# Designing a nanobody against a DUF4404 family protein

The target is a DUF4404 family protein from Methylothermaceae, possibly a single domain of it.

Target sequence: MSEESKRRLSEGLARLQAELENLEADEATRQRLGDLARRVERQLEAGGEESHDSLLKELEAELLRFEVEHPRLTAILNDIMVALANMGI

Starting nanobody, numbered sequentially rather than by an antibody scheme: DVQLQASGGGSVQAGGSLRLSCVASQNISNVFTMGWYRQVPGSQRERVALIVGSRIDYAGSVEGRFTISRDNAKNSIYLQMNNLKPEDSAVYYCRAIFSEYYWGQGTQVTVSS

In silico complex, binder last:
Amino acid sequence: MSEESKRRLSEGLARLQAELENLEADEATRQRLGDLARRVERQLEAGGEESHDSLLKELEAELLRFEVEHPRLTAILNDIMVALANMGI
Amino acid sequence: DVQLQASGGGSVQAGGSLRLSCVASQNISNVFTMGWYRQVPGSQRERVALIVGSRIDYAGSVEGRFTISRDNAKNSIYLQMNNLKPEDSAVYYCRAIFSEYYWGQGTQVTVSS
């Protein structure tokens, strides 16, 4: 559960951060995704001050917004969500 | 490559029901996002129903009439469509997001008034 899931989460975070550098989106959207990236990073550092459910809920909301227009981002967000779910919320 | 094949379409009179099926070529147990879309020629593809983790989202026009479900053992996603209206006529496509983003062939649904 923990080590492999943490590795997947770390890899997903790196992919998200890289994708944000090239993302065509308005400033509000970029800010929301940047905040999500920081929240994912905090989950890796301290075992999470925030519940995984809260973070998953927000990731679900972003995925619903981007599903058709941004296929790479959608795949990245899905991988992050799978990793969080496997860490045993 | 992941392939998704939608089936179960057909012609039905208004008020009728249909159940669409979508079979994936790979295991869907770890797929977090999957759903159904529809398209009328000349229009953009419209999201109909989407599963994202524990959340299910329906387009307002189908809420209460359509039900999405999944069966991981059969690698299948379903759309139960009840109380069909002529406005529901379209080609219906399914999607399951893995690491790549593909559209497969759809299934035609035609609802007569």

All structures and binding effects here are computed predictions, not measurements.

## 1. F32I/I97L

In the nanobody's CDR1, F32 rests against target M81 and V82, and its backbone hydrogen-bonds to target N78. I97, in CDR3, touches target T74 and A75.

The mutant is predicted to leave binding about the same, so the starting sequence remains the working design. I32 keeps the hydrophobic contacts but loses the hydrogen bond, while L97 shifts to target N78. Both positions may tolerate some reshaping, though the effects could also cancel.

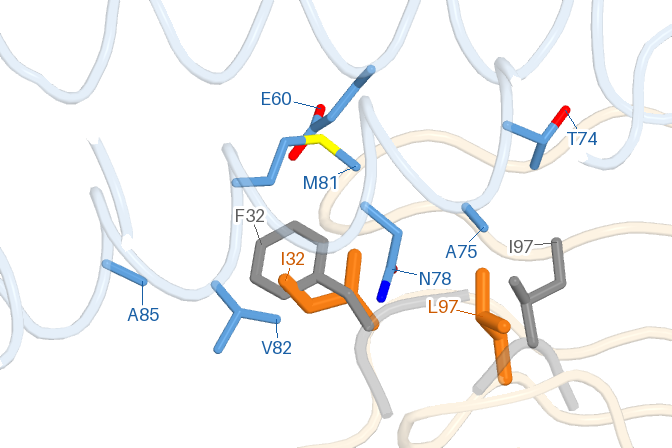
F32I/I97L near target T74, A75, N78, M81 and V82, with old side chains gray, new ones orange and target residues blue. These views use one predicted model apiece and draw its polar contacts as dashes; some don't hold up in repeat predictions, and the text doesn't count them.

## 2. L50Y

L50, in the binder's CDR2, lies against target L64. Tyrosine here is predicted to weaken binding. The mutant has no reliable docked structure, but the larger ring may fit poorly where leucine meets leucine.

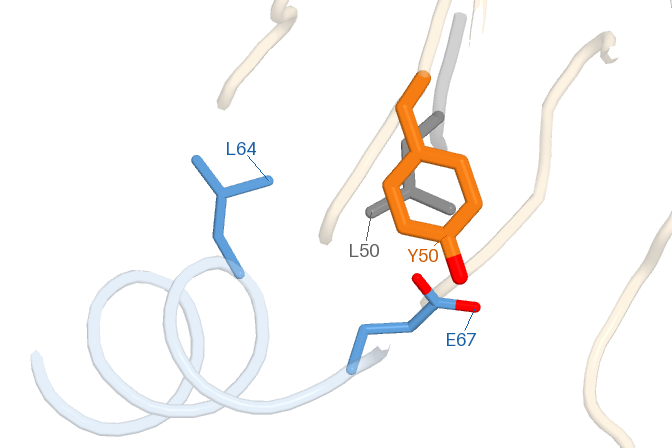
L50Y beside target L64 and E67.

## 3. L50P/Y101N

This mutant changes the same leucine along with CDR3's Y101, which touches target P71 and hydrogen-bonds to the backbone of target E67 and V68.

The pair is predicted to destabilize the complex, and its placement is uncertain. Proline could distort the binder's strand, and asparagine lacks tyrosine's reach, so either might be responsible.

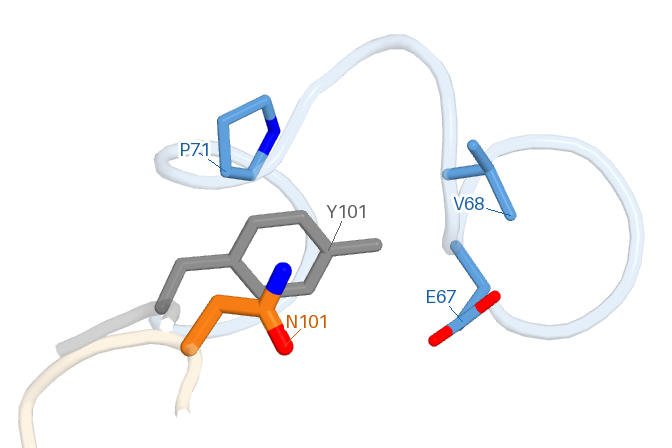
Y101N laid onto the working design's pose, near target E67, V68 and P71.

## 4. F32W

Tryptophan replaces the binder phenylalanine that covers target M81 and V82. The substitution is predicted to weaken binding. No dependable arrangement emerges, though the double ring may be too bulky for this spot.

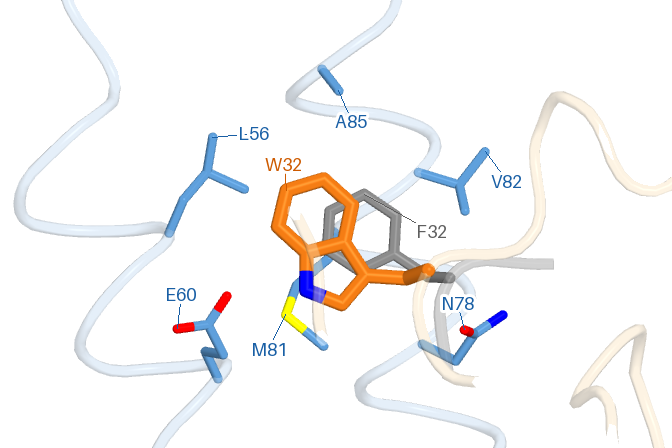
F32W near target N78, M81, V82 and A85.

## 5. F32E

The same binder ring, over target M81 and V82, now becomes glutamate. Binding is predicted to weaken, again without a trustworthy structure. A charged carboxylate is probably a poor partner for these greasy side chains, since burying it means giving up water.

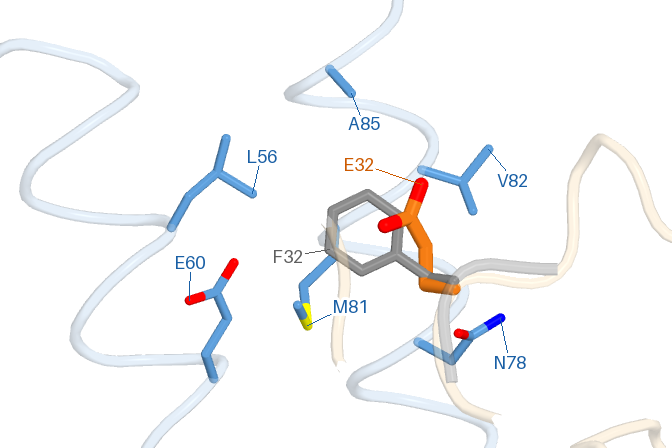
F32E laid onto the working design's pose, near target N78, M81, V82 and A85.

## 6. G53H

G53, in CDR2, has no side chain and only grazes target E60. Histidine is predicted to strengthen binding, and G53H enters the working design.

H53 sits against target E60 and hydrogen-bonds to it, while neighboring binder V52 gains contact with target M81. The ring likely fills unused space while giving the carboxylate a polar partner.

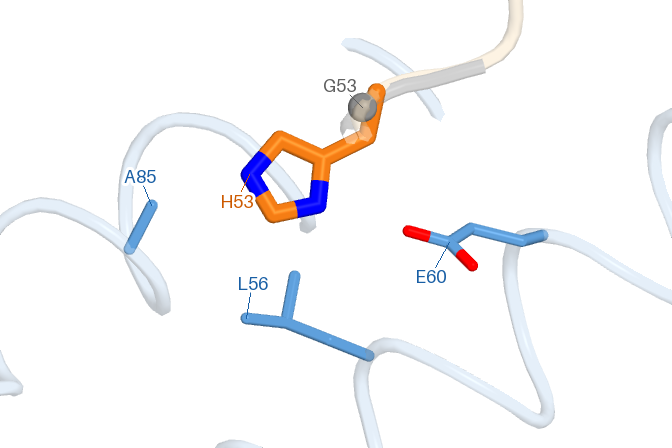
G53H near target L56, E60 and A85.

## 7. V31A/F32Y/L50I

In the working design, V31 of CDR1 brushes target N78. Binder F32 bonds to N78 through its backbone and covers target M81, V82 and A85, while binder L50 now leans on target E67.

Together, the substitutions are predicted to destabilize the complex. With no reliable structure and three simultaneous changes, the cause is unclear.

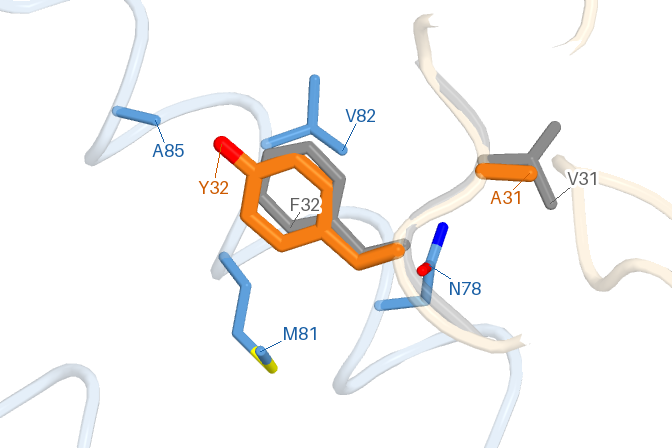
V31A and F32Y near target N78, M81, V82 and A85.

## 8. S54R/I97A

S54, in CDR2, hydrogen-bonds to target E60 through both its backbone and its side chain. Binder I97 touches target T74 and A75.

This mutant is predicted to strengthen binding greatly, and both substitutions carry forward. R54 forms salt bridges with target D53 and E60, A97 contacts target N78, and binder Y101 gains packing and a hydrogen bond with target E67.

A long, positive side chain suits these two acids, which sit about two helical turns apart. The smaller alanine may also let CDR3 settle differently. Neither change is tested alone, so they share the credit.

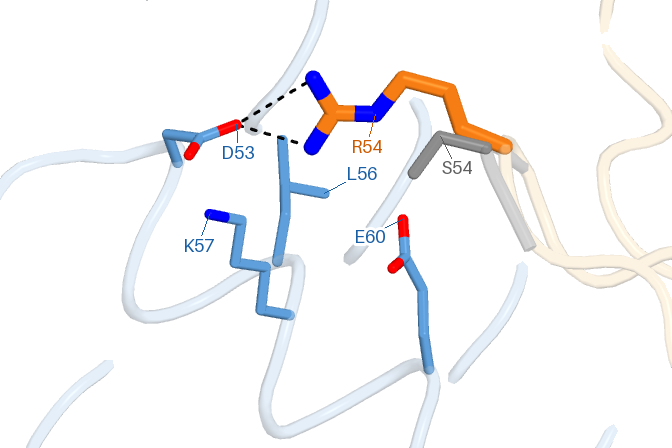
S54R near target D53, L56, K57 and E60.

## 9. V31S

Binder V31 makes only glancing contact with target N78. Serine is predicted to have little effect on binding, and the working design keeps valine. S31 is just as marginal, which probably explains why the change in polarity matters so little.

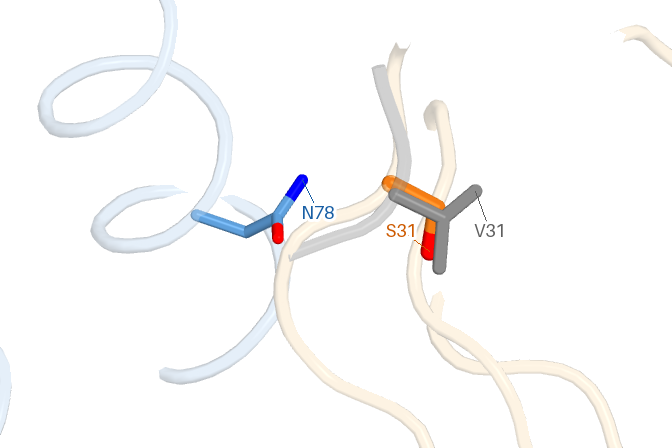
V31S beside target N78.

## 10. V31S/L50Y/S99D

Binder V31 skims target N78, and binder L50 rests on target E67. S99, in CDR3, lightly touches target R15 and A75.

The combination is predicted to weaken binding. Y50 lies against target L64, and binder W103 picks up target V68. However, binder Y37 and Y101 both lose their hydrogen bonds to target E67, and Y101 loses its packing there too. S31 and D99 stay peripheral, with D99 also approaching target D79.

Given mutant 2, the tyrosine is a plausible cause of the disruption, although placing aspartate near another acid may contribute.

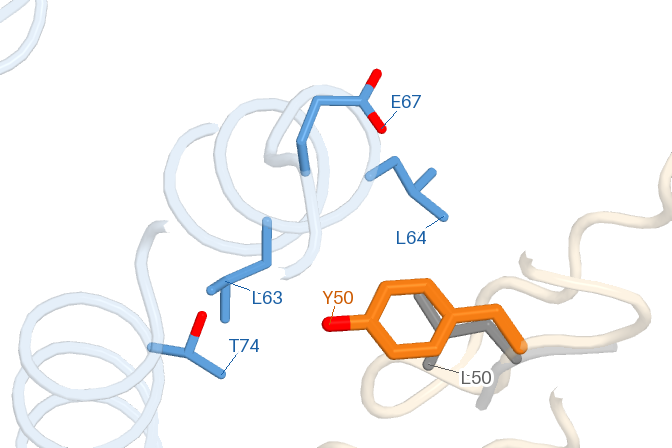
L50Y among target L63, L64, E67 and T74.

## 11. V31S/R95D/S99N

Binder V31 and S99 sit at the margins, near target N78 and target R15 and A75 respectively. CDR3's R95, which formed a salt bridge with target E67 in the starting design, now only brushes E67, V68 and P71.

The complex is predicted to be destabilized. D95 makes no steady contact, while S31 and N99 remain marginal. Binder Y37 loses its hydrogen bond to target E67, binder R47 loses its bond to the backbone of target L64, and binder Y101 stops leaning on E67. Reversing a charge beside that glutamate is the likeliest explanation, though it is not isolated.

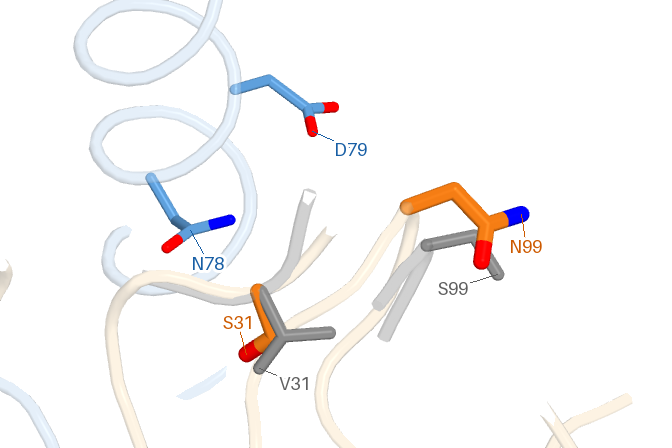
V31S and S99N near target N78 and D79.

## 12. F32Y/T33V/S99G

Binder F32 covers target M81, V82 and A85. Next to it in CDR1, T33 touches target T74 and hydrogen-bonds to target N78 through both backbone and side chain. Binder S99 grazes target R15 and A75.

These substitutions are predicted to stabilize the complex, and all three join the working design. Y32 keeps the phenylalanine's contacts, and G99 remains peripheral. V33 retains the backbone bond and the T74 contact, trading its side-chain bond for packing against N78.

Valine is shaped like threonine and may be easier to bury, while glycine could relax the loop. The contacts do not settle which matters.

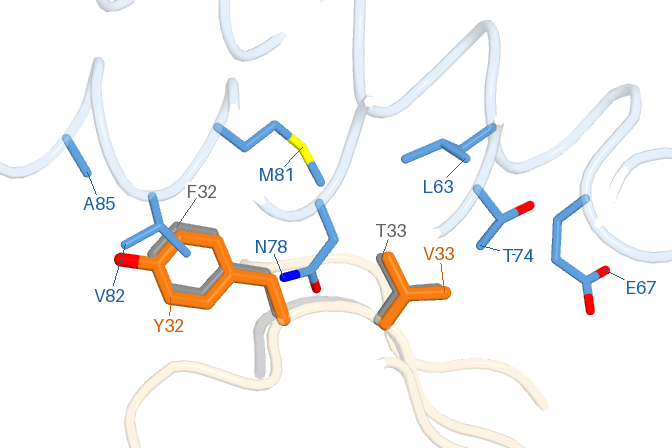
F32Y and T33V near target T74, N78, M81, V82 and A85.

## 13. D57I/Y101F

D57, in CDR2, sits against target L64. Binder Y101 hydrogen-bonds to target E67 and lies along target E67, P71 and T74.

The pair is predicted to weaken binding sharply, leaving no dependable structure. Phenylalanine lacks the hydroxyl that can bond to glutamate, a plausible cost, but losing the aspartate could matter as well.

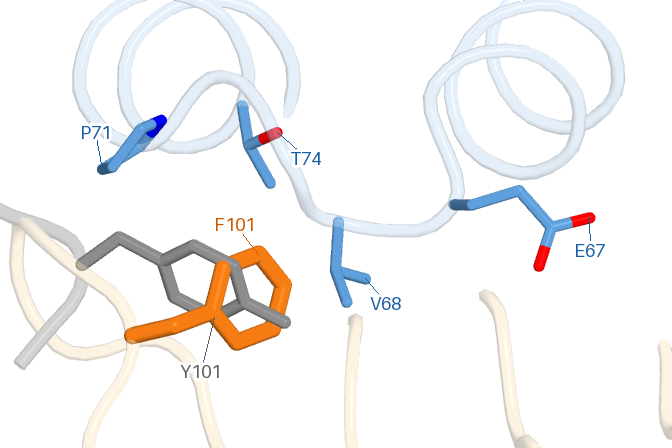
Y101F near target E67, V68, P71 and T74.

## 14. V31S/L50Y

Binder V31 is still at the fringe of target N78, and binder L50 still contacts target E67. Here the two substitutions are predicted to destabilize the complex severely, and the docking is uncertain.

Since V31S alone changed little in mutant 9, suspicion falls on Y50. Its ring may crowd the region around target L64 and E67.

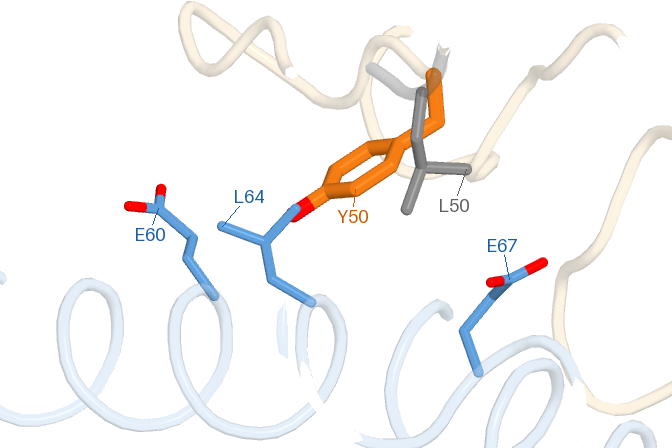
L50Y laid onto the working design's pose, near target E60, L64 and E67.

## 15. Y32F

This reversion removes the hydroxyl from binder Y32, which covers target M81, V82 and A85 and bonds to target N78 through its backbone.

Predicted binding is essentially unchanged, so Y32 stays. F32 makes the same contacts, suggesting that the hydroxyl adds little and that mutant 12 owes its gain to T33V, S99G or both.

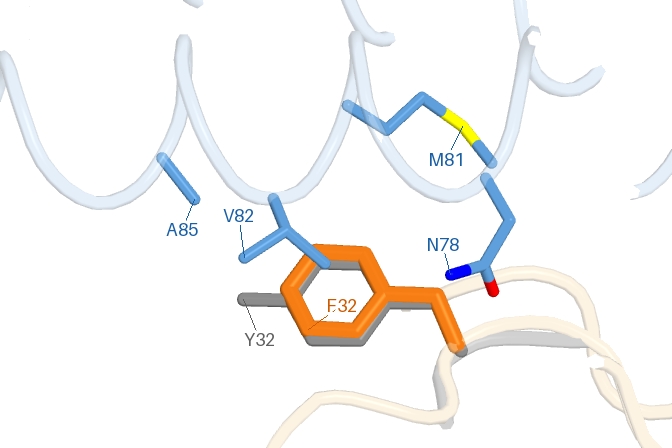
Y32F near target N78, M81, V82 and A85.

## 16. D57F

Binder D57 lies against target L64. Phenylalanine is predicted to weaken binding, and the aspartate is retained.

F57 still touches L64, so the contacts do not explain the loss. Both hydrophobic replacements at this position appear in poorer mutants, hinting that aspartate may help shape or solvate this part of the binder.

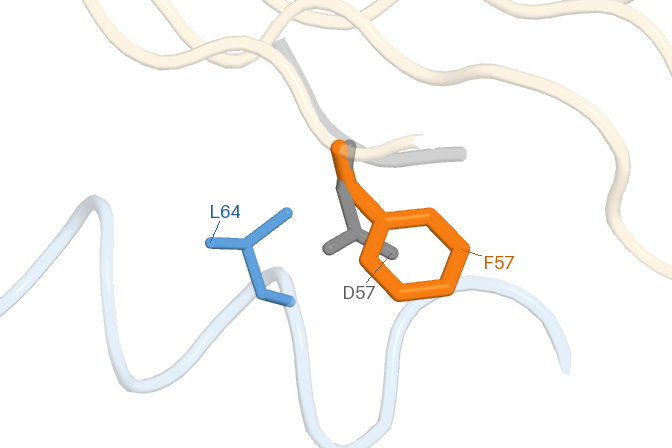
D57F beside target L64.

## The final design

The best design overall is mutant 12, which carries F32Y/T33V/G53H/S54R/I97A/S99G. It is predicted to bind far more strongly than the starting nanobody, with a confidently modelled interface.

Final sequence: DVQLQASGGGSVQAGGSLRLSCVASQNISNVYVMGWYRQVPGSQRERVALIVHRRIDYAGSVEGRFTISRDNAKNSIYLQMNNLKPEDSAVYYCRAAFGEYYWGQGTQVTVSS

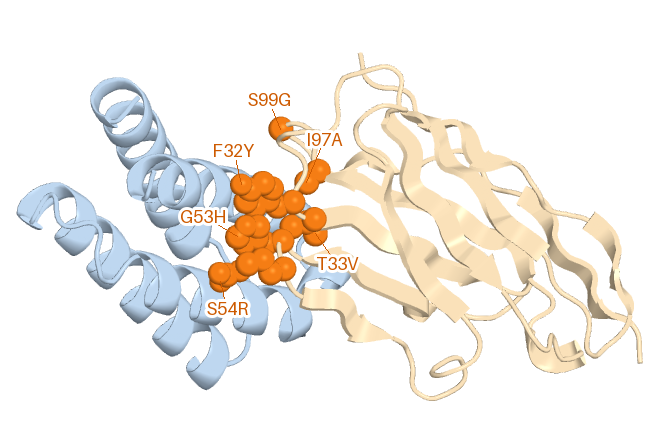
The whole final complex, with the target pale blue, the binder pale orange and side chains that differ from the start shown as orange spheres.

## What this target wants

The predictions favor hydrogen-bond donors and positive charge facing the target's acidic helix. Binder H53 meets target E60, and binder R54 bridges target D53 and E60, with binder V52 and R55 packing alongside. Target E67 is held by binder Y37, R47 and Y101.

On the neighboring helix, the favored arrangement puts phenylalanine or tyrosine at binder position 32 over target M81, V82 and A85. The backbones of binder N30, Y32 and V33 bond to target N78, with compact V33 and A97 beside it. Binder position 31 takes valine or serine about equally well.

The predictions argue against tryptophan or glutamate at binder position 32, tyrosine at 50 and phenylalanine at 57. They also favor keeping binder L50, R95 and Y101, though the evidence for the last two comes only from combined substitutions.